# Nanobody edits against a CopG family ribbon-helix-helix protein

The target is a ribbon-helix-helix protein of the CopG family, from Bacillota.

Target sequence, possibly a single domain: MATTNITVRLEDFLLDQVDDYCKKNEITRSDLIRNSLLEKLKEPDILQVSEADIKSKIEKSYKLLDINFETQKFIVAKGVRSISFSYELQDNNKQLVIRDSIGRIVQIISML

Starting nanobody, numbered sequentially along the chain: QLQLQESGPGLVKPSETLSLTCTVSGGSISTRGYLWGWIRQPPGKGLEWIGYIFNTRITVYNPSLENRVTISVDTSKNQFSLKLSSVTAADTAVYYCARRYVSVDYPRSPVYRGQGTLVTVSS

This is the structural model for those sequences.
């Protein structure tokens, strides 16, 4: 794996703190810097969600009649009548947000 | 061309079970996207959905009737049926079998119904 050296200037008091931390925790300066950057730059955990997963979750709460995954709309039975809703995944796909035809949130379903 | 034909007894005694069959010809009840169900019209009143089965697997009943209603399909005979238990005079009506295409993209699809059959509940 290719690596590249970089150089940064630190104030003496900050470098002293870095060295104290590294000594106490038995790690190198490079380890501390690398690990801190990896933690800062790590991507959020995004849940992998398929169309089948979305359909399954909707079917647990609704009598699903039809769904269009391209427009993200579905139609359900309520009694003998039908109601149209839309859905959207939010919070790194961990929440399935259900909205009515005028955009009001009527339910939030955990995908977890 | 599609035809829906109701069959069953025209006279049912109170407290017994009303049983009707709809025979579908000119199309398959297994075709995706359709609901198949029952509508009734009591004398001098409007049409009332009793319930339906969608894609041969999702059953939906009118809540006012759901304790007494069973709708089932027989795909090998291309038929679906209605059983309404514990009938009273209030269940006297013309009963229609019906079909509707259901799609989120076409929310106002028309209802196609049969000619209807009168069922009288009387002693």
């Amino acid at each position: 794996m290719a690596t590249t050296n970089i150089t940064v200037r630190l104030e003496d008091f900050l470098l002293d703190q870095v060295d104290d931390y590294c000594k106490k925790n038995e790690i190198t300066r490079s380890d501390l810097i690398r690990n801190s950057l990896l933690e800062k730059l790590k991507e959020p955990d995004i849940l992998q969600v398929s169309e089948a997963d979305i359909k399954s979750k909707i079917e647990k709460s609704y009598k699903l009649l039809d769904i269009n995954f391209e427009t993200q709309k579905f139609i359900v039975a309520k009694g003998v009548r039908s109601i149209s809703f839309s859905y959207e995944l939010q919070d790194n796909n961990k929440q399935l947000v259900i909205r009515d035809s005028i955009g009001r949130i009527v339910q939030i379903i955990s995908m977890l | 061309q599609l035809q829906l034909q109701e069959s069953g007894p025209g006279l049912v005694k109170p407290s017994e079970t009303l049983s009707l069959t709809c025979t579908v010809s000119g199309g398959s009840i297994s075709t995706r996207g359709y609901l198949w169900g029952w509508i009734r019209q009591p004398p001098g009143k409007g049409l009332e959905w009793i319930g339906y089965i969608f894609n041969t697997r999702i059953t939906v009943y009118n809540p006012s009737l759901e304790n007494r209603v069973t709708i089932s399909v027989d795909t090998s005979k291309n038929q679906f049926s209605l059983k309404l238990s514990s009938v009273t005079a209030a269940d006297t009506a013309v009963y229609y079998c019906a079909r509707r295409y259901v799609s989120v993209d076409y929310p106002r699809s028309p209802v196609y119904r049969g000619q209807g059959t009168l069922v009288t509940v009387s002693s």

Every structure and binding effect described here is a computational prediction, not a measurement.

## Phe54Tyr

The first mutant adds a hydroxyl to binder Phe54, a CDR2 residue that rests against target Leu65. Predicted binding is improved, and Tyr54 enters the parent sequence.

The ring stays on Leu65. Binder Ile58 gains contact with that leucine while Val102 loses it, and binder Asp105 drops its hydrogen bond to target Asn68. These mixed changes do not clearly explain the gain.

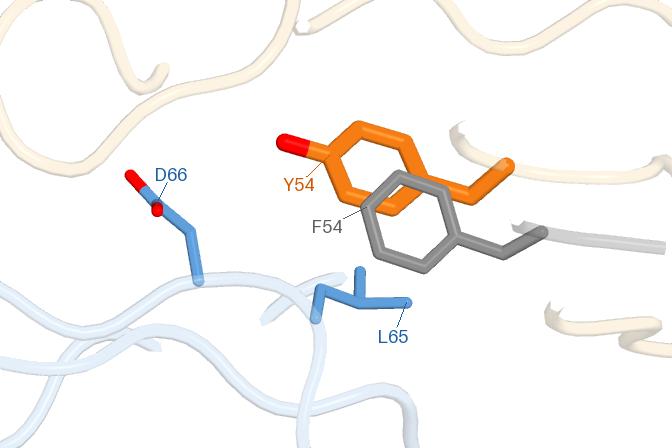
Phe54Tyr beside target Leu65 and Asp66, with the old side chain in gray, the new one in orange and target residues in blue. Each close-up shows one of several predicted models, with close polar atoms joined by dashes; the text goes by what most predictions agree on, which may be fewer bonds.

## Arg100Met

Binder Arg100, in CDR3, only grazes target Ser82. Replacing it with methionine is predicted to destabilize the complex severely, so arginine stays.

The mutant has no reliable placement on the target. So slight a contact cannot account for the loss, although the arginine may help hold CDR3 in shape.

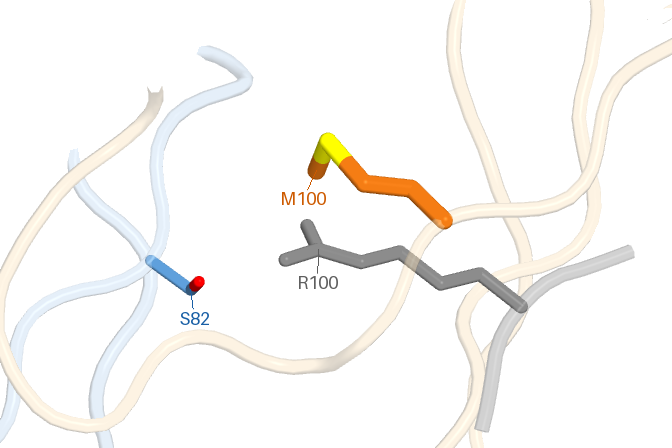
Arg100Met, shown with target Ser82.

## Pro107Leu

Leucine replaces binder Pro107, a CDR3 residue lying just within reach of target Ile75, Ser82 and Ser84. Predicted binding is reduced, and the edit is dropped.

Leu107 finds no lasting contact, and the binder shifts. Its Tyr54 gains a hydrogen bond to target Asp66 and its Tyr106 meets target Arg81, but its Val104 leaves target Lys73 and Phe74. Proline's rigidity probably helps position the loop.

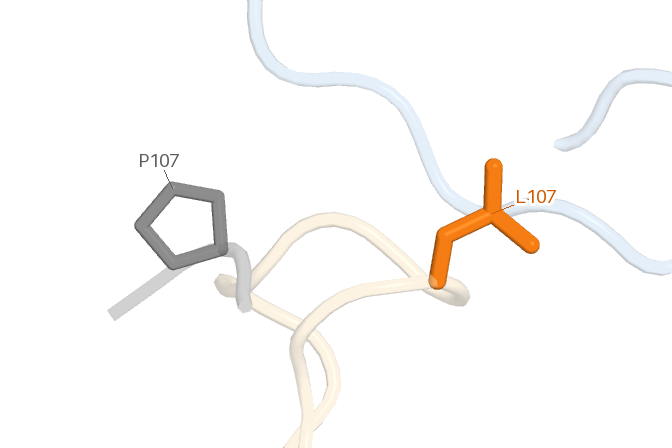
Pro107Leu, with the old binder laid onto the new pose and no target residue near enough to draw.

## Val60Glu

In CDR2, binder Val60 sits against target Lys63 and Ala77. With glutamate here, predicted binding is greatly reduced, and the parent sequence keeps valine.

No dependable arrangement of the complex emerges. Although the lysine offers a possible charge partner, the cost of confining a longer, charged side chain near the alanine likely outweighs any attraction.

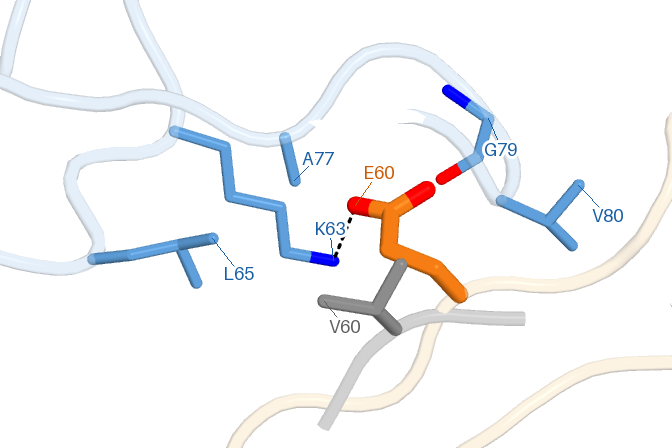
Val60Glu among target Lys63, Leu65, Ala77, Gly79 and Val80.

## Val104Arg

Binder Val104, in CDR3, nestles against target Asp66, Ile67, Asn68, Lys73 and Phe74, with a backbone hydrogen bond to Asp66. Arginine in its place is predicted to destabilize the complex strongly and is not kept.

The mutant cannot be placed with confidence. A long, charged side chain probably fits poorly in a closely surrounded, partly nonpolar site.

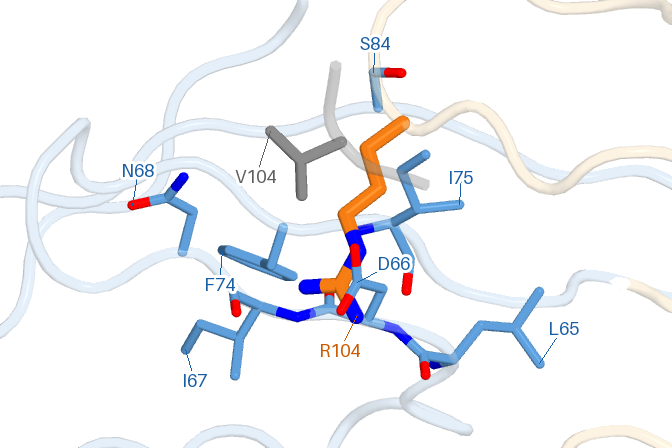
Val104Arg laid onto the earlier pose, with target residues including Asp66, Ile67, Asn68 and Phe74.

## Val60Thr

Threonine swaps a methyl for a hydroxyl where binder Val60 meets target Lys63 and Ala77. The mutant shows reduced predicted binding, so valine remains.

Thr60 touches target Ala77 and Gly79 and hydrogen-bonds to the Gly79 backbone, but no longer rests on Lys63. Taken with the glutamate result, this suggests that nonpolar packing is worth more here than an added polar interaction.

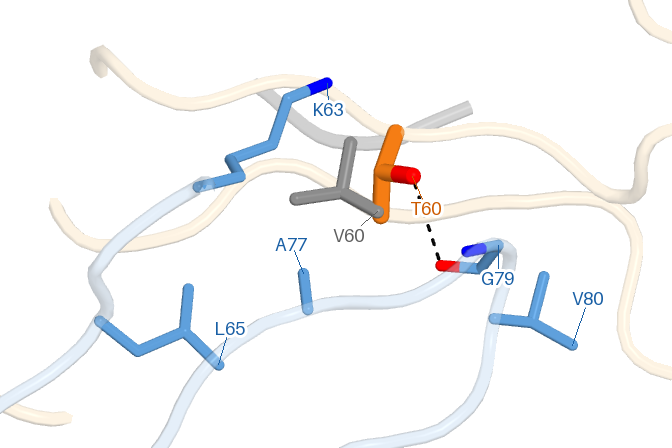
Val60Thr with target Lys63, Leu65, Ala77, Gly79 and Val80.

## Val102Leu

This edit lengthens binder Val102, a CDR3 residue in contact with target Ile75. It is predicted to stabilize the complex, and Leu102 joins Tyr54 in the parent sequence.

Leucine keeps the Ile75 contact and also reaches target Ser82. The extra carbon likely lets it cover more surface while remaining a nonpolar match for the isoleucine.

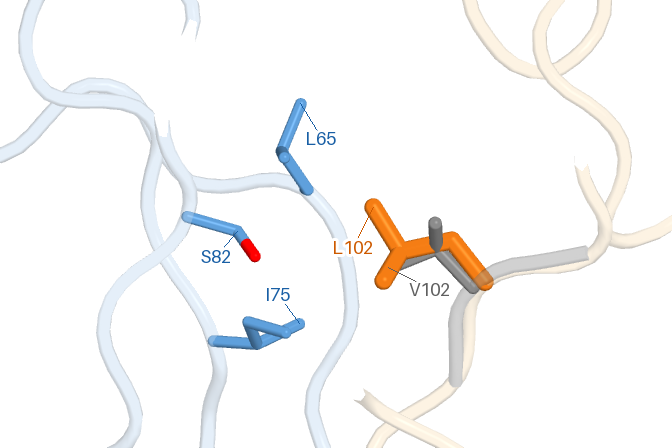
Val102Leu near target Leu65, Ile75 and Ser82.

## Tyr52His

Binder Tyr52, in CDR2, leans on target Val80 and here becomes histidine. Predicted binding is sharply reduced, and the edit is set aside.

How this mutant would sit on the target is uncertain. Histidine's smaller, more polar ring may cover the valine less well than tyrosine does.

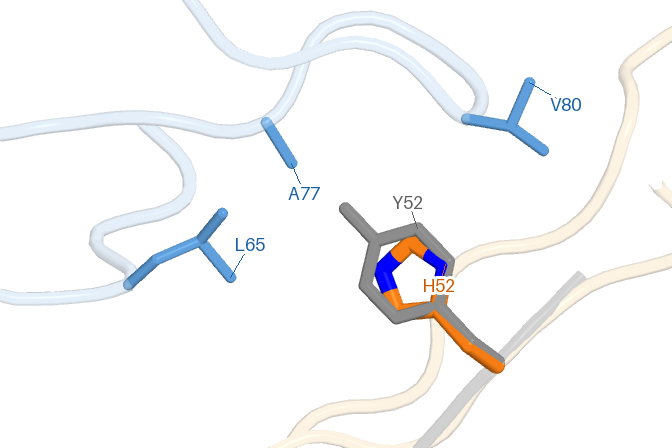
Tyr52His beside target Leu65, Ala77 and Val80.

## Ile58Arg

Arginine takes the place of binder Ile58, a CDR2 residue lying against target Leu65. The result is a large reduction in predicted binding, so isoleucine is retained.

No trustworthy bound structure is obtained. Binder Ile58 and Tyr54 both contact Leu65, and a flexible, charged side chain probably disrupts this small hydrophobic cluster.

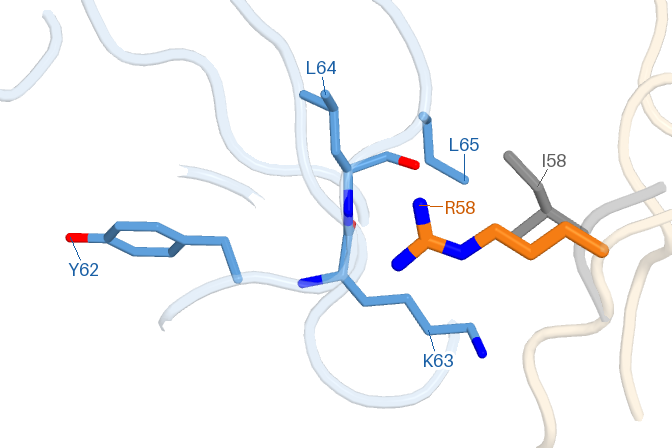
Ile58Arg laid onto the earlier pose, alongside target Tyr62, Lys63, Leu64 and Leu65.

## Pro107Tyr

This mutant puts an aromatic ring at binder Pro107, which skims target Ile75, Ser82 and Ser84. The edit is predicted to destabilize the complex and is not carried forward.

Tyr107 makes no persistent contact, and binder Val104 loses its backbone hydrogen bond to target Asp66. As with leucine, the effect reaches position 104, which supports a loop-shaping role for the proline.

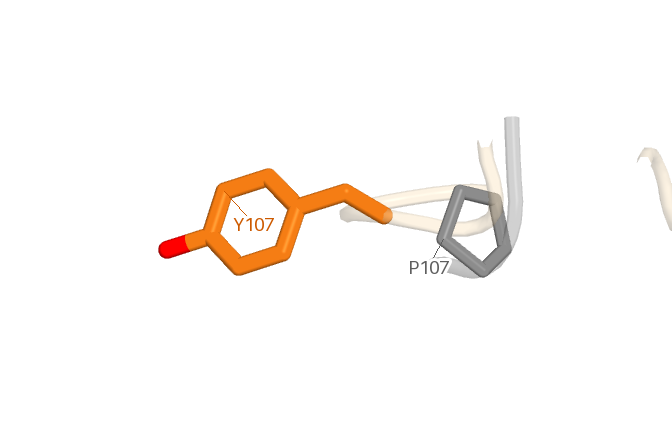
Pro107Tyr, with the old binder superimposed on the new pose and no target residue within drawing range.

## Asp105His

Binder Asp105, in CDR3, has only a glancing contact with target Asn68 in the parent sequence. Changing it to histidine reduces predicted binding, so aspartate stays.

His105 does not engage the target consistently. The contacts explain little, though a short, negatively charged hydrogen-bond acceptor may suit this polar spot better than a ring.

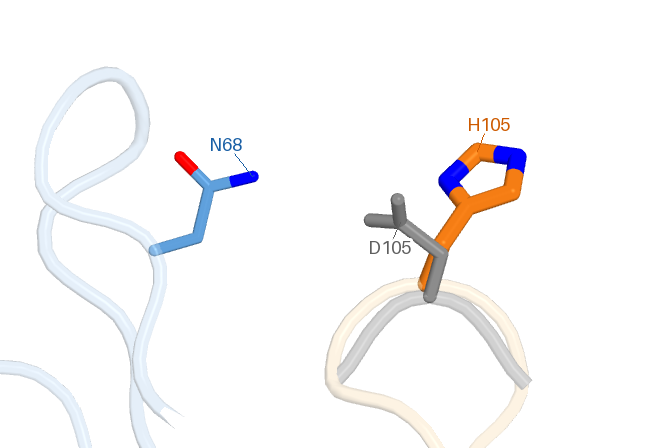
Asp105His, shown with target Asn68.

## Val104Pro

Proline replaces binder Val104, which contacts target Asp66, Ile67, Asn68, Lys73 and Phe74 and has a backbone hydrogen bond to Asp66. Predicted binding is improved, and the parent sequence now carries Tyr54, Leu102 and Pro104.

Pro104 gives up that hydrogen bond but keeps the packing and extends it to target Ile75. Elsewhere, hydrogen bonds form from binder Tyr54 to target Asp66, and from binder Asp105 to target Asn68 and Thr71. The compact, nonpolar ring probably fills the site while stiffening CDR3 in a favorable shape.

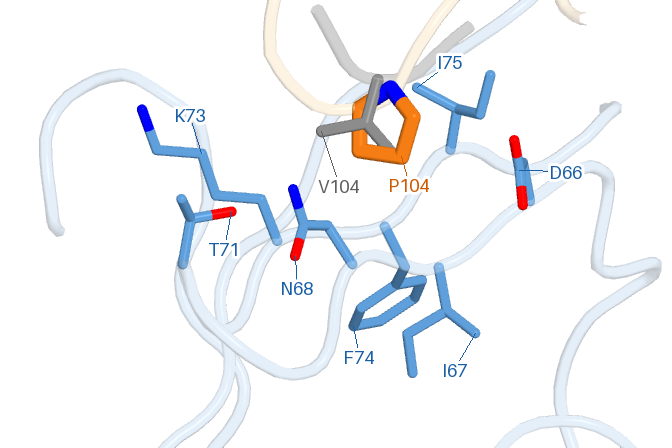
Val104Pro among target Asp66, Ile67, Asn68, Thr71, Lys73, Phe74 and Ile75.

## Tyr54Gly

Binder Tyr54 now lies against target Leu65 and Asp66 and hydrogen-bonds to the aspartate. Glycine, which removes the side chain, is predicted to destabilize the complex greatly, and tyrosine is kept.

The mutant settles into no convincing position. Losing both the ring's packing and the hydroxyl's bond is the likely cause, perhaps compounded by a looser CDR2 backbone.

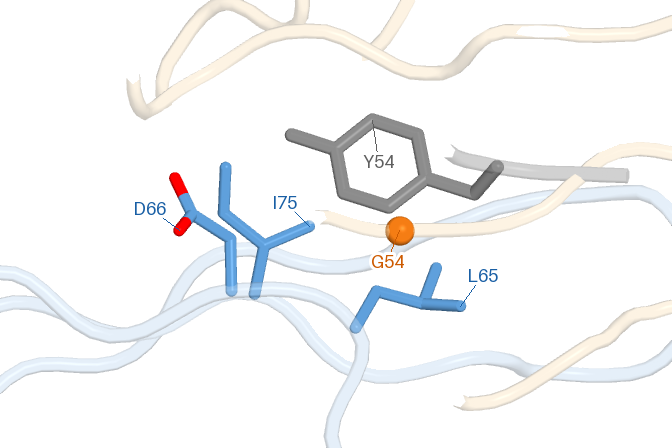
Tyr54Gly near target Leu65, Asp66 and Ile75.

## Asn55Lys

Lysine brings a positive charge to binder Asn55, a CDR2 residue that brushes target Asp66. Predicted binding is reduced, leaving asparagine in the parent sequence.

Lys55 does form a salt bridge with Asp66, so the contacts alone do not explain the loss. The ion pair may not repay the cost of immobilizing a lysine, or asparagine may better suit the loop's turn.

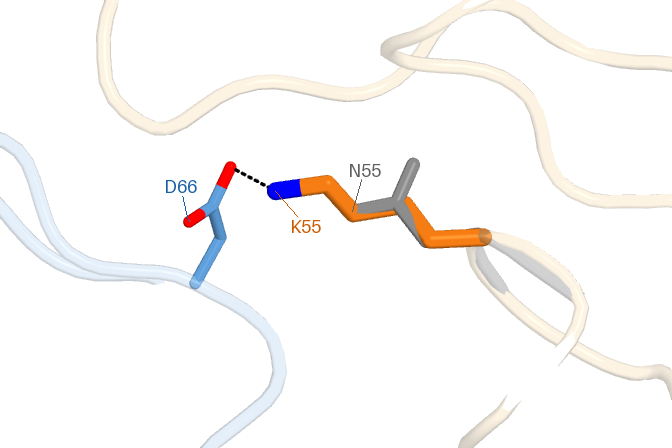
Asn55Lys beside target Asp66.

## Tyr52His with Pro104 present

Histidine again replaces binder Tyr52, which still contacts target Val80, this time in the parent sequence containing Pro104. The edit is predicted to destabilize the complex markedly and is discarded.

Once more, the bound arrangement is unresolved. The gain in CDR3 apparently cannot compensate for a smaller, more polar ring against Val80.

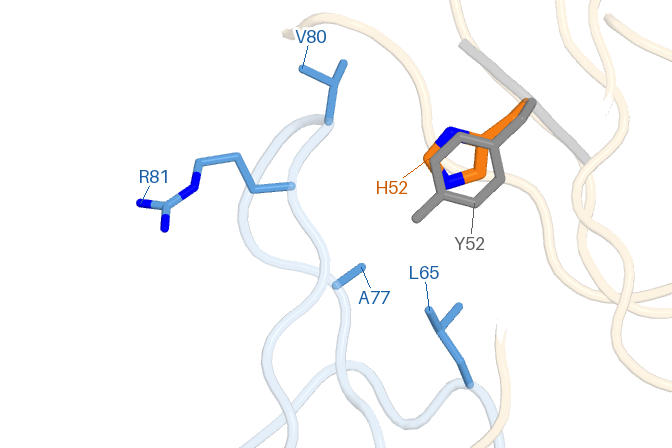
Tyr52His with target Leu65, Ala77, Val80 and Arg81.

## Pro104Asp

Binder Pro104 fits against target Asp66, Ile67, Asn68, Lys73, Phe74 and Ile75. When it becomes aspartate, predicted binding is greatly reduced, so proline stays.

Asp104 leaves that site and touches only target Ser84, while binder Asp105 loses its hold on target Asn68 and Thr71. Arginine also fares badly here, suggesting that the site favors a compact, nonpolar residue over either charge.

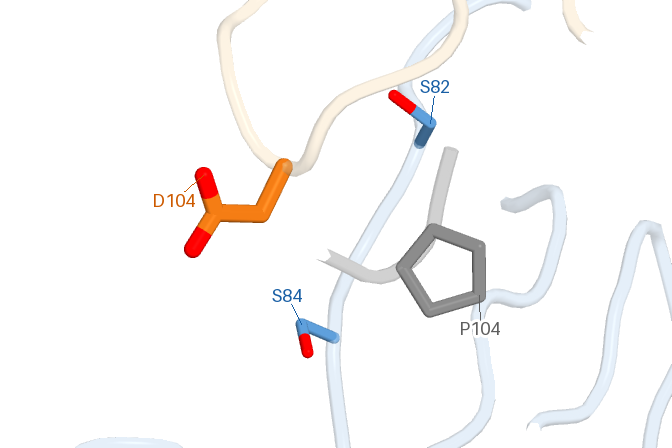
Pro104Asp with target Ser82 and Ser84, the old binder laid onto the new pose.

## Ser103Tyr

This edit enlarges binder Ser103, a CDR3 residue in marginal contact with target Ile75. Strong destabilization of the complex is predicted, and serine is retained.

Tyr103 presses on Ile75 and hydrogen-bonds to target Asp66. Binder Leu102 moves its packing from target Ser82 to Leu65 and Asp66, while gaining a backbone hydrogen bond to Ser82. Binder Pro104, however, loses target Asp66 and Ile67. The bulky ring seems to make its contacts at the expense of the loop's fit.

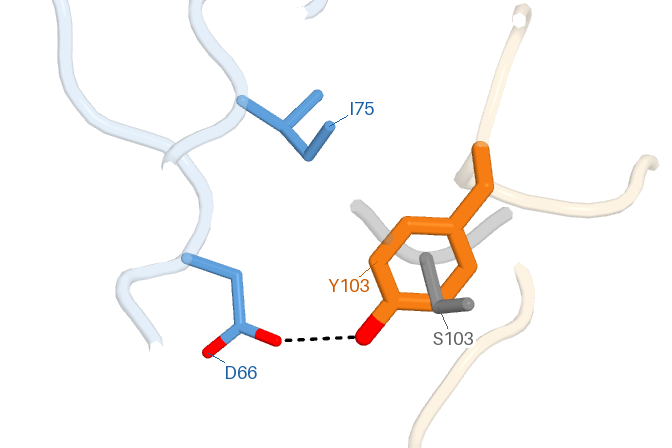
Ser103Tyr with target Asp66 and Ile75, the old binder overlaid on the new pose.

## Tyr54Trp

Tryptophan replaces binder Tyr54, which touches target Leu65 and Asp66 and hydrogen-bonds to the latter. Predicted binding is reduced by a wide margin, and the parent sequence stands.

Trp54 stays on Leu65 and hydrogen-bonds to its backbone, but loses Asp66. Since phenylalanine and glycine also rank below tyrosine, this position likely favors a single ring tipped with a hydroxyl that can reach the aspartate.

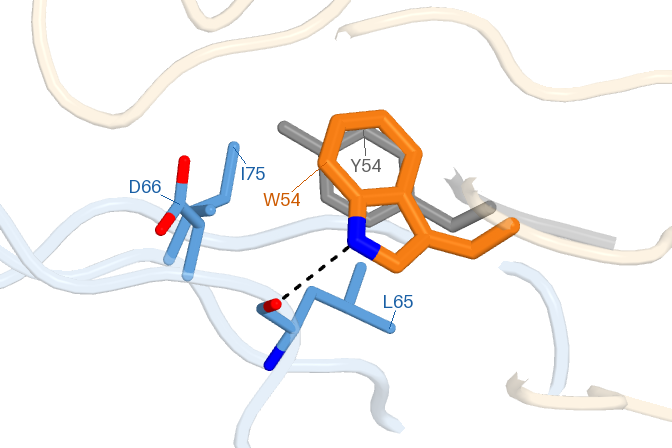
Tyr54Trp beside target Leu65, Asp66 and Ile75.

## The final design

The best design combines Phe54Tyr, Val102Leu and Val104Pro. Its predicted binding is greatly improved over the start, and its interface is modelled with moderate confidence.

Final sequence: QLQLQESGPGLVKPSETLSLTCTVSGGSISTRGYLWGWIRQPPGKGLEWIGYIYNTRITVYNPSLENRVTISVDTSKNQFSLKLSSVTAADTAVYYCARRYLSPDYPRSPVYRGQGTLVTVSS

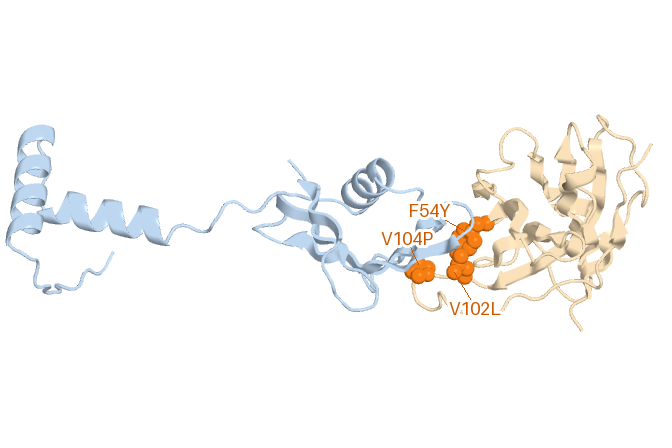
The whole final complex, with the target in pale blue, the binder in pale orange and the side chains from Phe54Tyr, Val102Leu and Val104Pro as orange spheres.

## What this target wants from a binder

The predictions favor closely fitted, largely nonpolar side chains from CDR2 and CDR3 against the target's strands and adjoining loops. In CDR2, that means Tyr52 on target Val80, Ile58 on target Leu65, and a small, nonpolar Val60 against target Lys63 and Ala77. Tyrosine is the best residue tried at binder position 54, where it covers Leu65 and hydrogen-bonds to target Asp66.

In CDR3, the predictions favor Leu102 reaching target Ile75 and Ser82, and a compact Pro104 against the target segments Asp66 to Asn68 and Lys73 to Ile75. Binder Asp105 supplies hydrogen bonds to target Asn68 and Thr71. Binder Arg100, Ser103 and Pro107 are preferred over their tested replacements despite little direct contact, possibly because they preserve the loop's shape.

The final model also has a salt bridge from binder Arg32 to target Asp66 and a backbone hydrogen bond from binder Thr59 to target Lys63. Framework residues Trp49 and Pro63 rest on target Val80 and Gly79, respectively. No edit tests these binder positions.

The predictions argue against charge at binder positions 58, 60 and 104, histidine at 52 or 105, lysine at 55, and extra bulk at 103 or beyond tyrosine at 54. Thr60, Lys55, Tyr103 and Trp54 each form a new hydrogen bond or salt bridge yet reduce predicted binding, so a snug fit and a preserved loop shape appear to matter more than an added polar contact.